The starting design is a 68-residue, three-helix minibinder set against a largely helical face of Jg20522, a protein from Pararge aegeria aegeria. All structures and outcomes here are computed, with none measured in a lab.

Target sequence: MLGLKQDENSLLIFERKVLRRVFGAMQDNGFWRIRYNHELYELFKEPNVVKTIKLLRMQWAGHVQRMEGTRAPKRLMEGTLEGRRSRGRPRGRWSDRVERDMRVLGVRSWKEAASDRLKWRNLLDQAKAHPGL

Starting binder: SRKKLKKELKELIKDLLEAHEEYKELKGEGEPDEEDEEIMEHLKSKVKTEEAMDKFIEAIVKRIEKKQ

A model of the two together, with the target as the first chain:
């Protein structure tokens, strides 16, 4: 019983933090504020947690794509200088899933779209309302 | 189905953590929001092992089922 309450509290904290990042701040009387818990709960009722996590994954994918594009020449030089340990697997799995989700949104090249921070932001906003996930 | 939902959530969480780790390796001076790092470290602590991951996923699924 005690363990069940701790697990539920941990889940609530995680869900609230994820939902807050995905739904963003709210503008109120000319300034931004964080959303109250009841506002998150109301939003959470409509979009499921799967969509919320997909949106966060897309957000991080955009960060990665913009950073990698900016650092490609430097990374090539630094990789030569320091025999890098293998990162393990090719970067295909999460990238493939981002591509799949973006294709549902009508985006053919998510990497190109992600290179423009404002365009990527707008696509994520569209995704919040998109019924196809 | 419940089994499909668990599988999808597990894949999503693993992908998210992998993307975050790749970002950390690539970043230089520009850091993400401290809250993002706190969220990701909290998530990592909850899913350090496959057993912990399965337990965390089960808790999420139970919460989804409670909301109907």
């Amino acid at each position: 019983m005690l363990g069940l309450k701790q697990d539920e509290n941990s889940l609530l904290i995680f869900e609230r933090k994820v939902l807050r990042r995905v739904f963003g701040a709210m503008q109120d009387n000319g300034f931004w504020r964080i959303r109250y818990n009841h506002e998150l709960y109301e939003l959470f009722k409509e979009p499921n947690v799967v969509k919320t996590i997909k949106l966060l994954r897309m957000q991080w994918a955009g960060h990665v794509q913009r950073m990698e594009g900016t650092r490609a020449p430097k990374r090539l030089m630094e990789g030569t200088l320091e025999g890098r340990r293998s990162r393990g697997r090719p970067r295909g799995r999460w990238s493939d899933r981002v591509e799949r989700d973006m294709r549902v949104l009508g985006v053919r090249s998510w990497k190109e779209a992600a290179s423009d921070r404002l365009k990527w932001r707008n696509l994520l906003d569209q995704a919040k309302a998109h019924p196809g996930l | 189905s419940r089994k499909k939902l668990k599988k999808e959530l597990k894949e999503l969480i693993k992908d998210l953590l992998e993307a975050h780790e790749e970002y950390k390796e690539l970043k230089g001076e520009g850091e993400p929001d401290e809250e993002d790092e706190e969220i990701m470290e909290h998530l990592k602590s909850k899913v350090k092992t496959e057993e912990a991951m399965d337990k965390f996923i089960e808790a999420i699924v139970k919460r989804i089922e409670k909301k109907q």

The binder's first helix runs along the target's Ile53, Arg57, Trp60 and Trp94. Its second lies against the target's Phe14, Lys17 and Arg21, and its third reaches Phe14, Glu15 and Val49. Every substitution is made in the binder, on the best design so far, called the baseline.

## Positions 19 and 37

Does the binder hold the target better with Ala19→Leu/Glu37→Val? Yes, far better in the prediction, and this variant becomes the baseline. In the first helix, Ala19 touches only the target's Trp94, whereas leucine also reaches Arg57, Trp60, Ala61 and Val64. Position 37, in the second helix, goes from no steady contact to grazing the target's Trp60. Filling a mostly hydrophobic hollow is a plausible explanation, though the two substitutions are not separated.

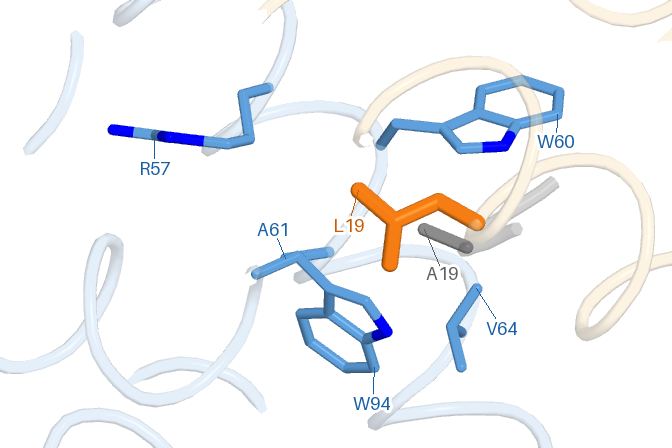
Ala19→Leu beside the target's Trp60, Val64 and Trp94, with the old side chain gray, the new one orange and target residues blue. The close-ups each come from a single predicted structure, whose polar contacts are dashed; the text counts only contacts that most of the models share.

## Position 19

What is the binding outcome of Leu19→Val? A large predicted reduction, with no reliable pose. Valine is hydrophobic too, but shorter and branched close to the backbone, so it probably cannot span the gap between the target's Trp60 and Trp94 as leucine does.

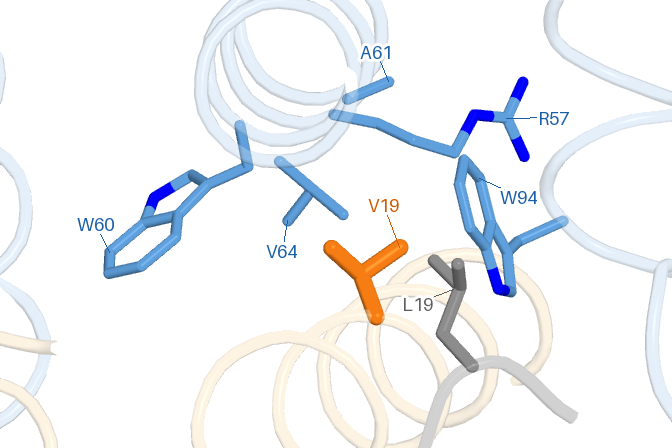
Leu19→Val with the target's Trp60, Val64 and Trp94.

## Position 15

Does Asp15→Ser weaken binding? Yes, greatly, by prediction, and the binder's placement becomes uncertain. Asp15, in the first helix, rests against the target's Trp94 and forms salt bridges with Arg57 and Arg97. Neutral serine cannot offset those positive charges, which likely explains the loss.

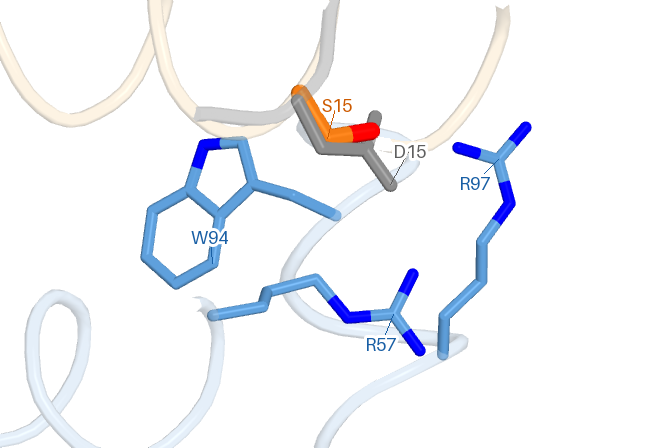
Asp15→Ser, laid onto the earlier pose, with the target's Arg57, Trp94 and Arg97.

## Positions 18 and 43

Is Glu18→Gln/Leu43→Gln a help, a hindrance or neither? A major hindrance in the model, which finds no convincing pose. Glu18 lies against the target's Trp94, and Leu43, in the second helix, against Phe14. One substitution removes a charge and the other makes a hydrophobic contact polar; either could be responsible.

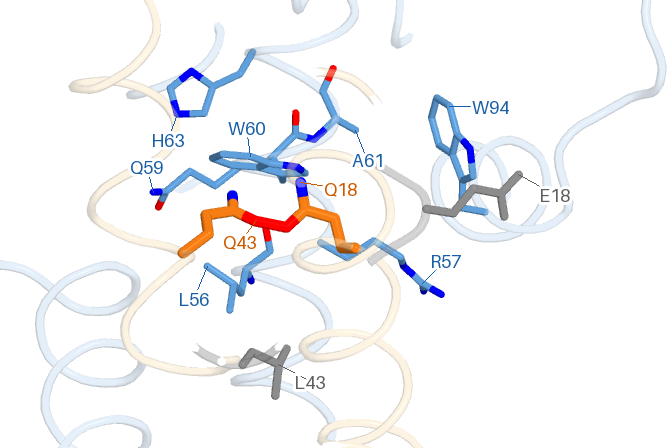
Glu18→Gln/Leu43→Gln, laid onto the earlier pose, with the target's Arg57, Trp60 and Trp94.

## Position 56

Does the binder do better with Phe56→Ile? No, predicted binding is worse. Phe56 extends from the third helix to the target's Phe14, while isoleucine only brushes Leu11. Losing the contact between two aromatic rings seems the likely cost.

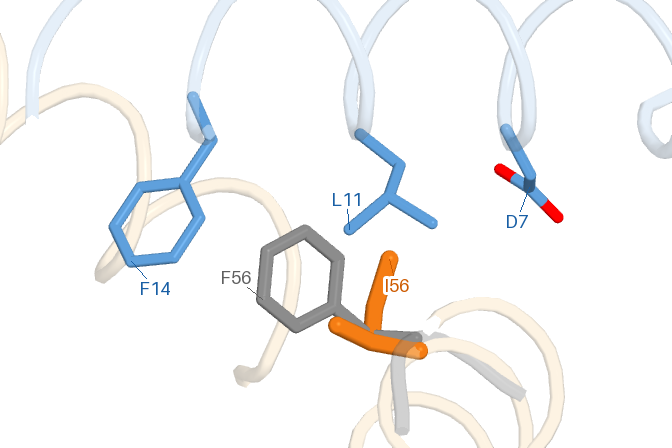
Phe56→Ile with the target's Asp7, Leu11 and Phe14.

## Position 39

What does Ile39→Trp do to binding? It brings a steep predicted drop and leaves the pose unresolved. Ile39, in the second helix, nestles among the target's Phe14, Lys17 and Arg21. Tryptophan's double ring is probably too bulky for that space.

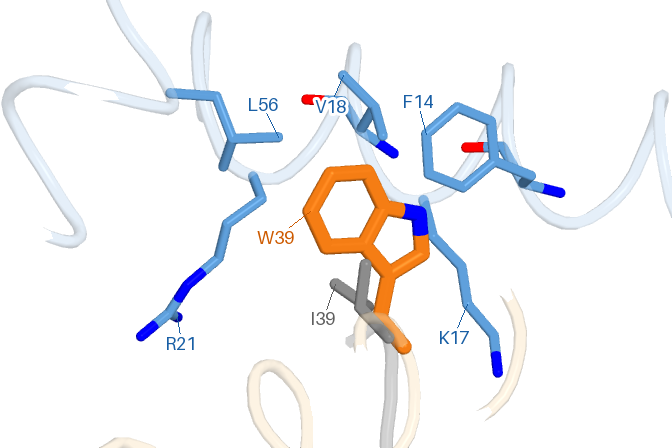
Ile39→Trp, laid onto the earlier pose, with the target's Phe14, Lys17 and Arg21.

## Positions 19 and 43

Does Leu19→Met/Leu43→Phe weaken binding? Yes, the computed loss is large. Methionine keeps most of leucine's contacts but misses the target's Val64, and Phe43 still meets the target's Phe14. Such modest contact changes do not explain so large a fall.

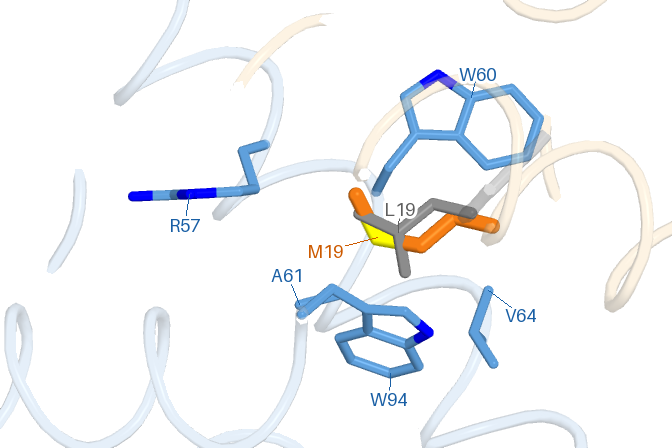
Leu19→Met with the target's Trp60, Val64 and Trp94.

## Position 67

Does Lys67→Asn help or hinder? It is predicted to hinder badly. Lys67, at the end of the third helix, only skims the target's Lys45 and Glu46. Asparagine meets the target's Tyr41 and makes a backbone hydrogen bond with Lys45, but the pose shifts, and binder Leu16 leaves the target's Leu56 and Arg57. The displacement may outweigh the new contacts.

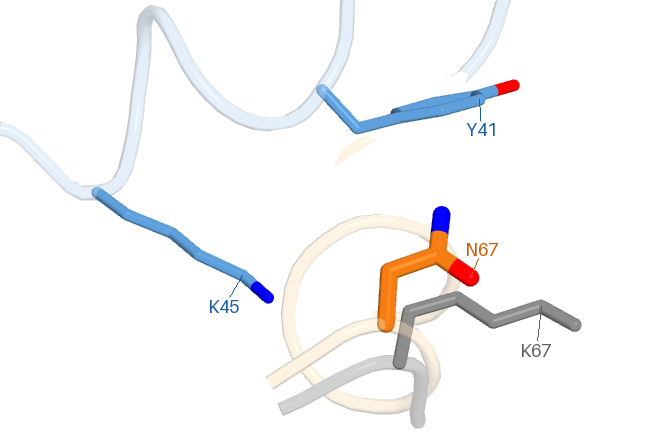
Lys67→Asn, with the old binder laid onto the new pose, beside the target's Tyr41 and Lys45.

## Positions 19 and 36

Is binding better with Leu19→Tyr/Asp36→Tyr? No, it is modelled as far worse, with no dependable pose. Tyrosine may overfill leucine's hollow, while position 36, in the second helix, gives up the charge that pairs with the target's Arg21. The blame cannot be divided.

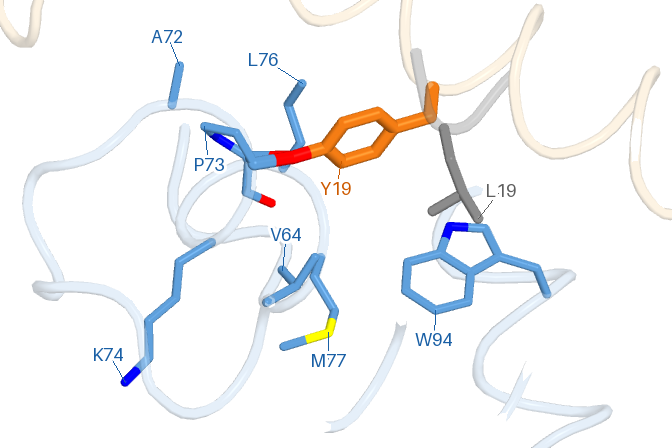
Leu19→Tyr with the target's Val64, Leu76, Met77 and Trp94.

## Positions 40 and 59

What comes of Met40→Ile/Ala59→Val? A reduction in predicted binding. Isoleucine keeps methionine's contact with the target's Trp60, while valine, in the third helix, loses alanine's light touch on Leu11. The pose shifts, and binder Glu22 loses its hydrogen bond to the target's Trp94. Either branched side chain might disturb how the helices sit.

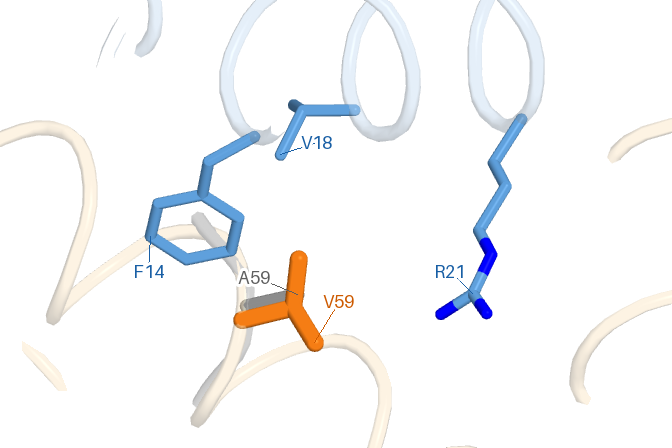
Ala59→Val, with the old binder laid onto the new pose, alongside the target's Phe14, Val18 and Arg21.

## Positions 8 and 19

Does Glu8→Phe/Leu19→Glu weaken binding? Yes, severely in the model, and no trustworthy pose emerges. Glu8, early in the first helix, touches the target's Val50. Burying a charge in Leu19's mostly hydrophobic hollow is likely costly, though the new phenylalanine may contribute.

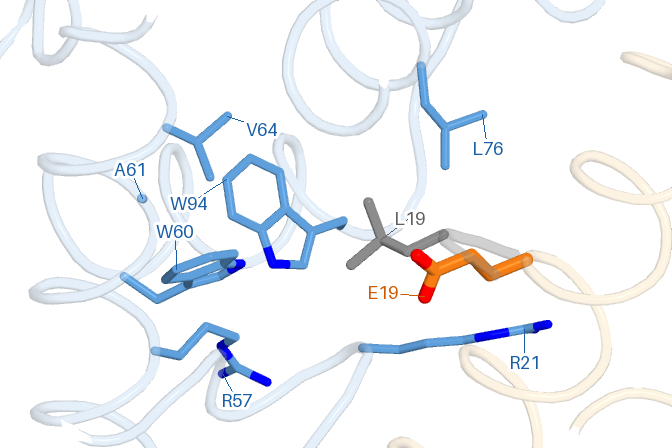
Leu19→Glu with the target's Arg57, Trp60, Val64 and Trp94.

## Positions 12 and 36

What is the verdict on Leu12→Phe/Asp36→Asn? A serious predicted hindrance, with a shifted pose. Leu12, in the first helix, sits among the target's Val50, Ile53, Lys54 and Arg57; phenylalanine trades Val50 and Lys54 for Phe23 and Leu56. Asn36 loses the salt bridge to the target's Arg21. Added bulk and lost charge could both matter.

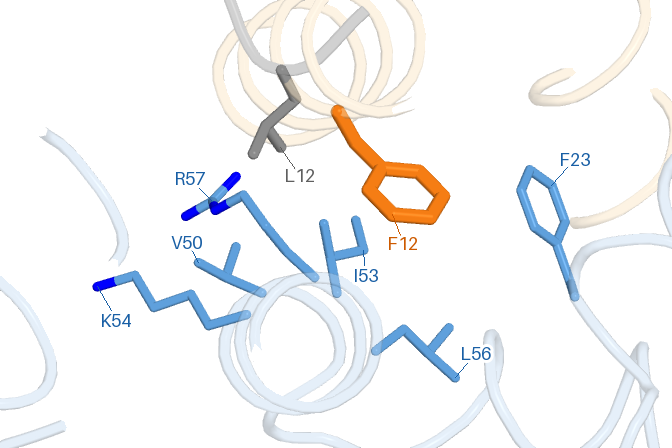
Leu12→Phe with the target's Phe23, Ile53, Leu56 and Arg57.

## Positions 12 and 36 again

Does the binder fare better with Leu12→Ile/Asp36→Ile? No, the prediction is worse. Ile12 keeps leucine's contacts except the target's Val50. Ile36 still lies against the target's Arg21 and Trp60 but cannot form a salt bridge. Every replacement of Asp36 removes its charge and accompanies a loss, which is suggestive, although none is tested alone.

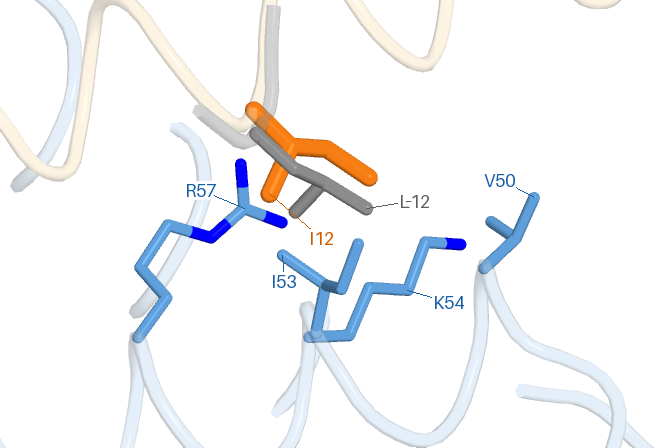
Leu12→Ile with the target's Val50, Ile53, Lys54 and Arg57.

## Position 43

What is the outcome of Leu43→Trp? A sharp predicted decline, with no clear pose. Leucine's place against the target's Phe14 may be too tight for tryptophan. Together with the glutamine and phenylalanine variants, this hints at a need for a medium-sized hydrophobic side chain.

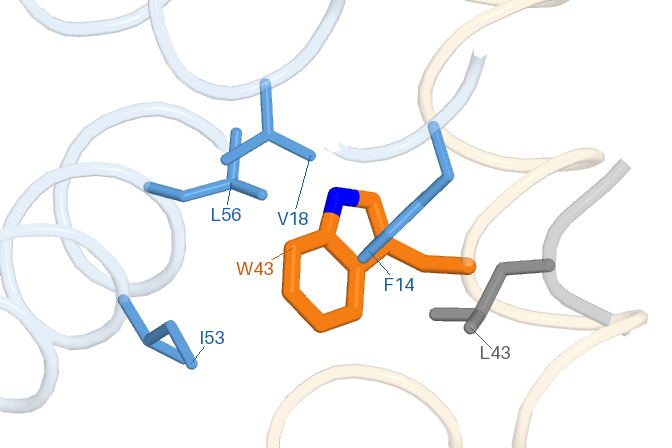
Leu43→Trp, laid onto the earlier pose, with the target's Phe14, Val18, Ile53 and Leu56.

## Position 67 again

Does Lys67→Leu weaken binding? Yes, heavily, and the model cannot place the binder with confidence. Like asparagine, leucine removes a positive charge near the target's Glu46, but lysine's faint contacts do not account for the size of the effect.

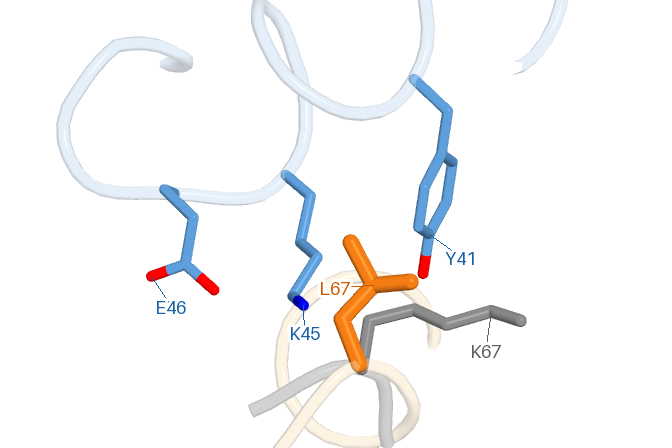
Lys67→Leu, laid onto the earlier pose, with the target's Tyr41, Lys45 and Glu46.

## Positions 8 and 23

Would Glu8→Trp/Tyr23→Met help or hinder? It hinders greatly in the prediction, leaving no firm pose. Tyr23, in the first helix, lies against the target's Trp60, His63 and Met67. Losing its ring could matter, as could placing a bulky one beside the target's Val50.

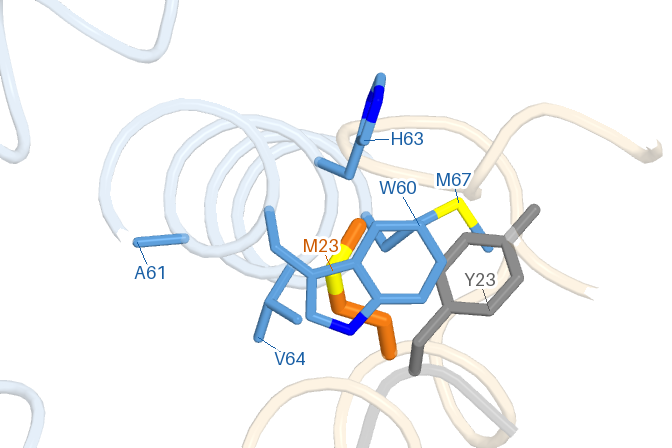
Tyr23→Met, laid onto the earlier pose, with the target's Trp60, His63 and Met67.

## Positions 31 and 67

Is the target bound better with Glu31→Tyr/Lys67→Ala? No, computed binding is far worse. Glu31, in the loop after the first helix, forms salt bridges with the target's Arg66 and Arg117, whereas tyrosine only grazes Trp60. Ala67 makes no steady contact. The lost bridges may matter, but other replacements of Lys67 do as badly alone.

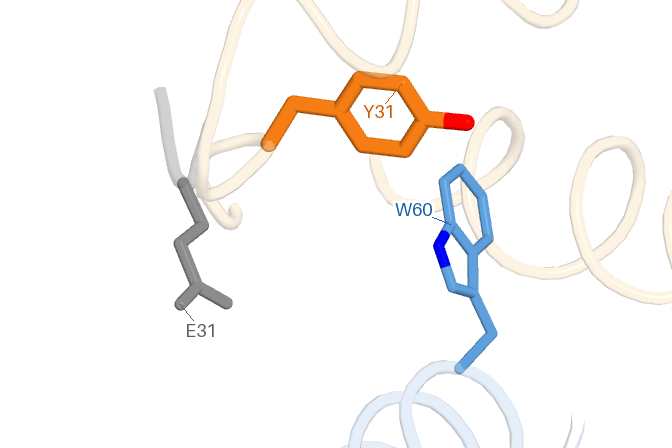
Glu31→Tyr, with the old binder laid onto the new pose, beside the target's Trp60.

## Position 42

What does His42→Phe do to binding? It gives a predicted improvement and becomes the baseline. In the second helix, histidine touches only the target's Phe14, while phenylalanine also covers Ser10, Ile13 and Lys17. Neighboring binder Ile39 gains contact with the target's Val18. The slightly larger, nonpolar ring probably suits this surface of hydrophobic side chains and lysine's hydrocarbon stem.

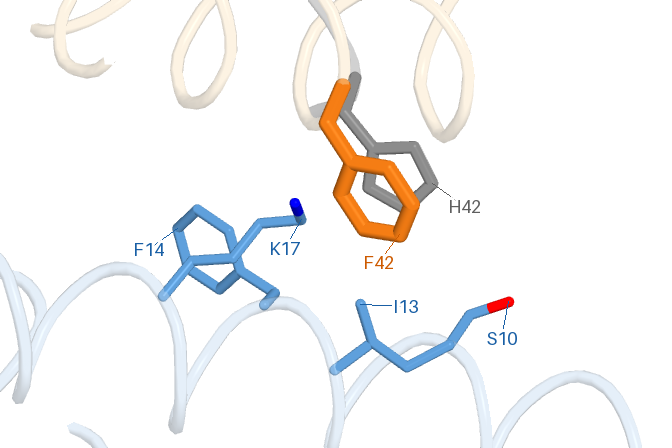
His42→Phe with the target's Ser10, Ile13, Phe14 and Lys17.

## What the target wants

The best design carries Ala19→Leu/Glu37→Val/His42→Phe. It is predicted to bind far better than the starting design, with a confidently modelled interface.

Final binder: SRKKLKKELKELIKDLLELHEEYKELKGEGEPDEEDVEIMEFLKSKVKTEEAMDKFIEAIVKRIEKKQ

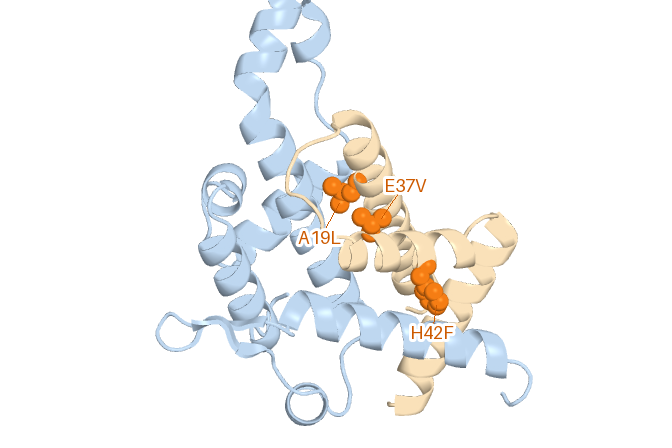
The final complex, with the target pale blue, the binder pale orange and side chains that differ from the start as orange spheres.

The predictions favor two well-fitted hydrophobic patches. In one, binder Leu19 fills the hollow between the target's Trp60, Val64 and Trp94, flanked by Leu12 and Tyr23 on the binder's first helix. In the other, the target's Phe14 is surrounded by aromatic rings at binder positions 42 and 56 and medium-sized aliphatic side chains at 39 and 43.

They also favor acids facing the target's arginines. The clearest case is binder Asp15 against Arg57 and Arg97; support for binder Asp36 against Arg21, and Glu31 against Arg66 and Arg117, comes only from paired substitutions. Binder Lys67 is worth keeping, for reasons that remain unclear.

The changes to avoid, on these predictions, are neutralizing those acids, shortening Leu19, removing the ring at 56, and putting tryptophan at 39 or 43.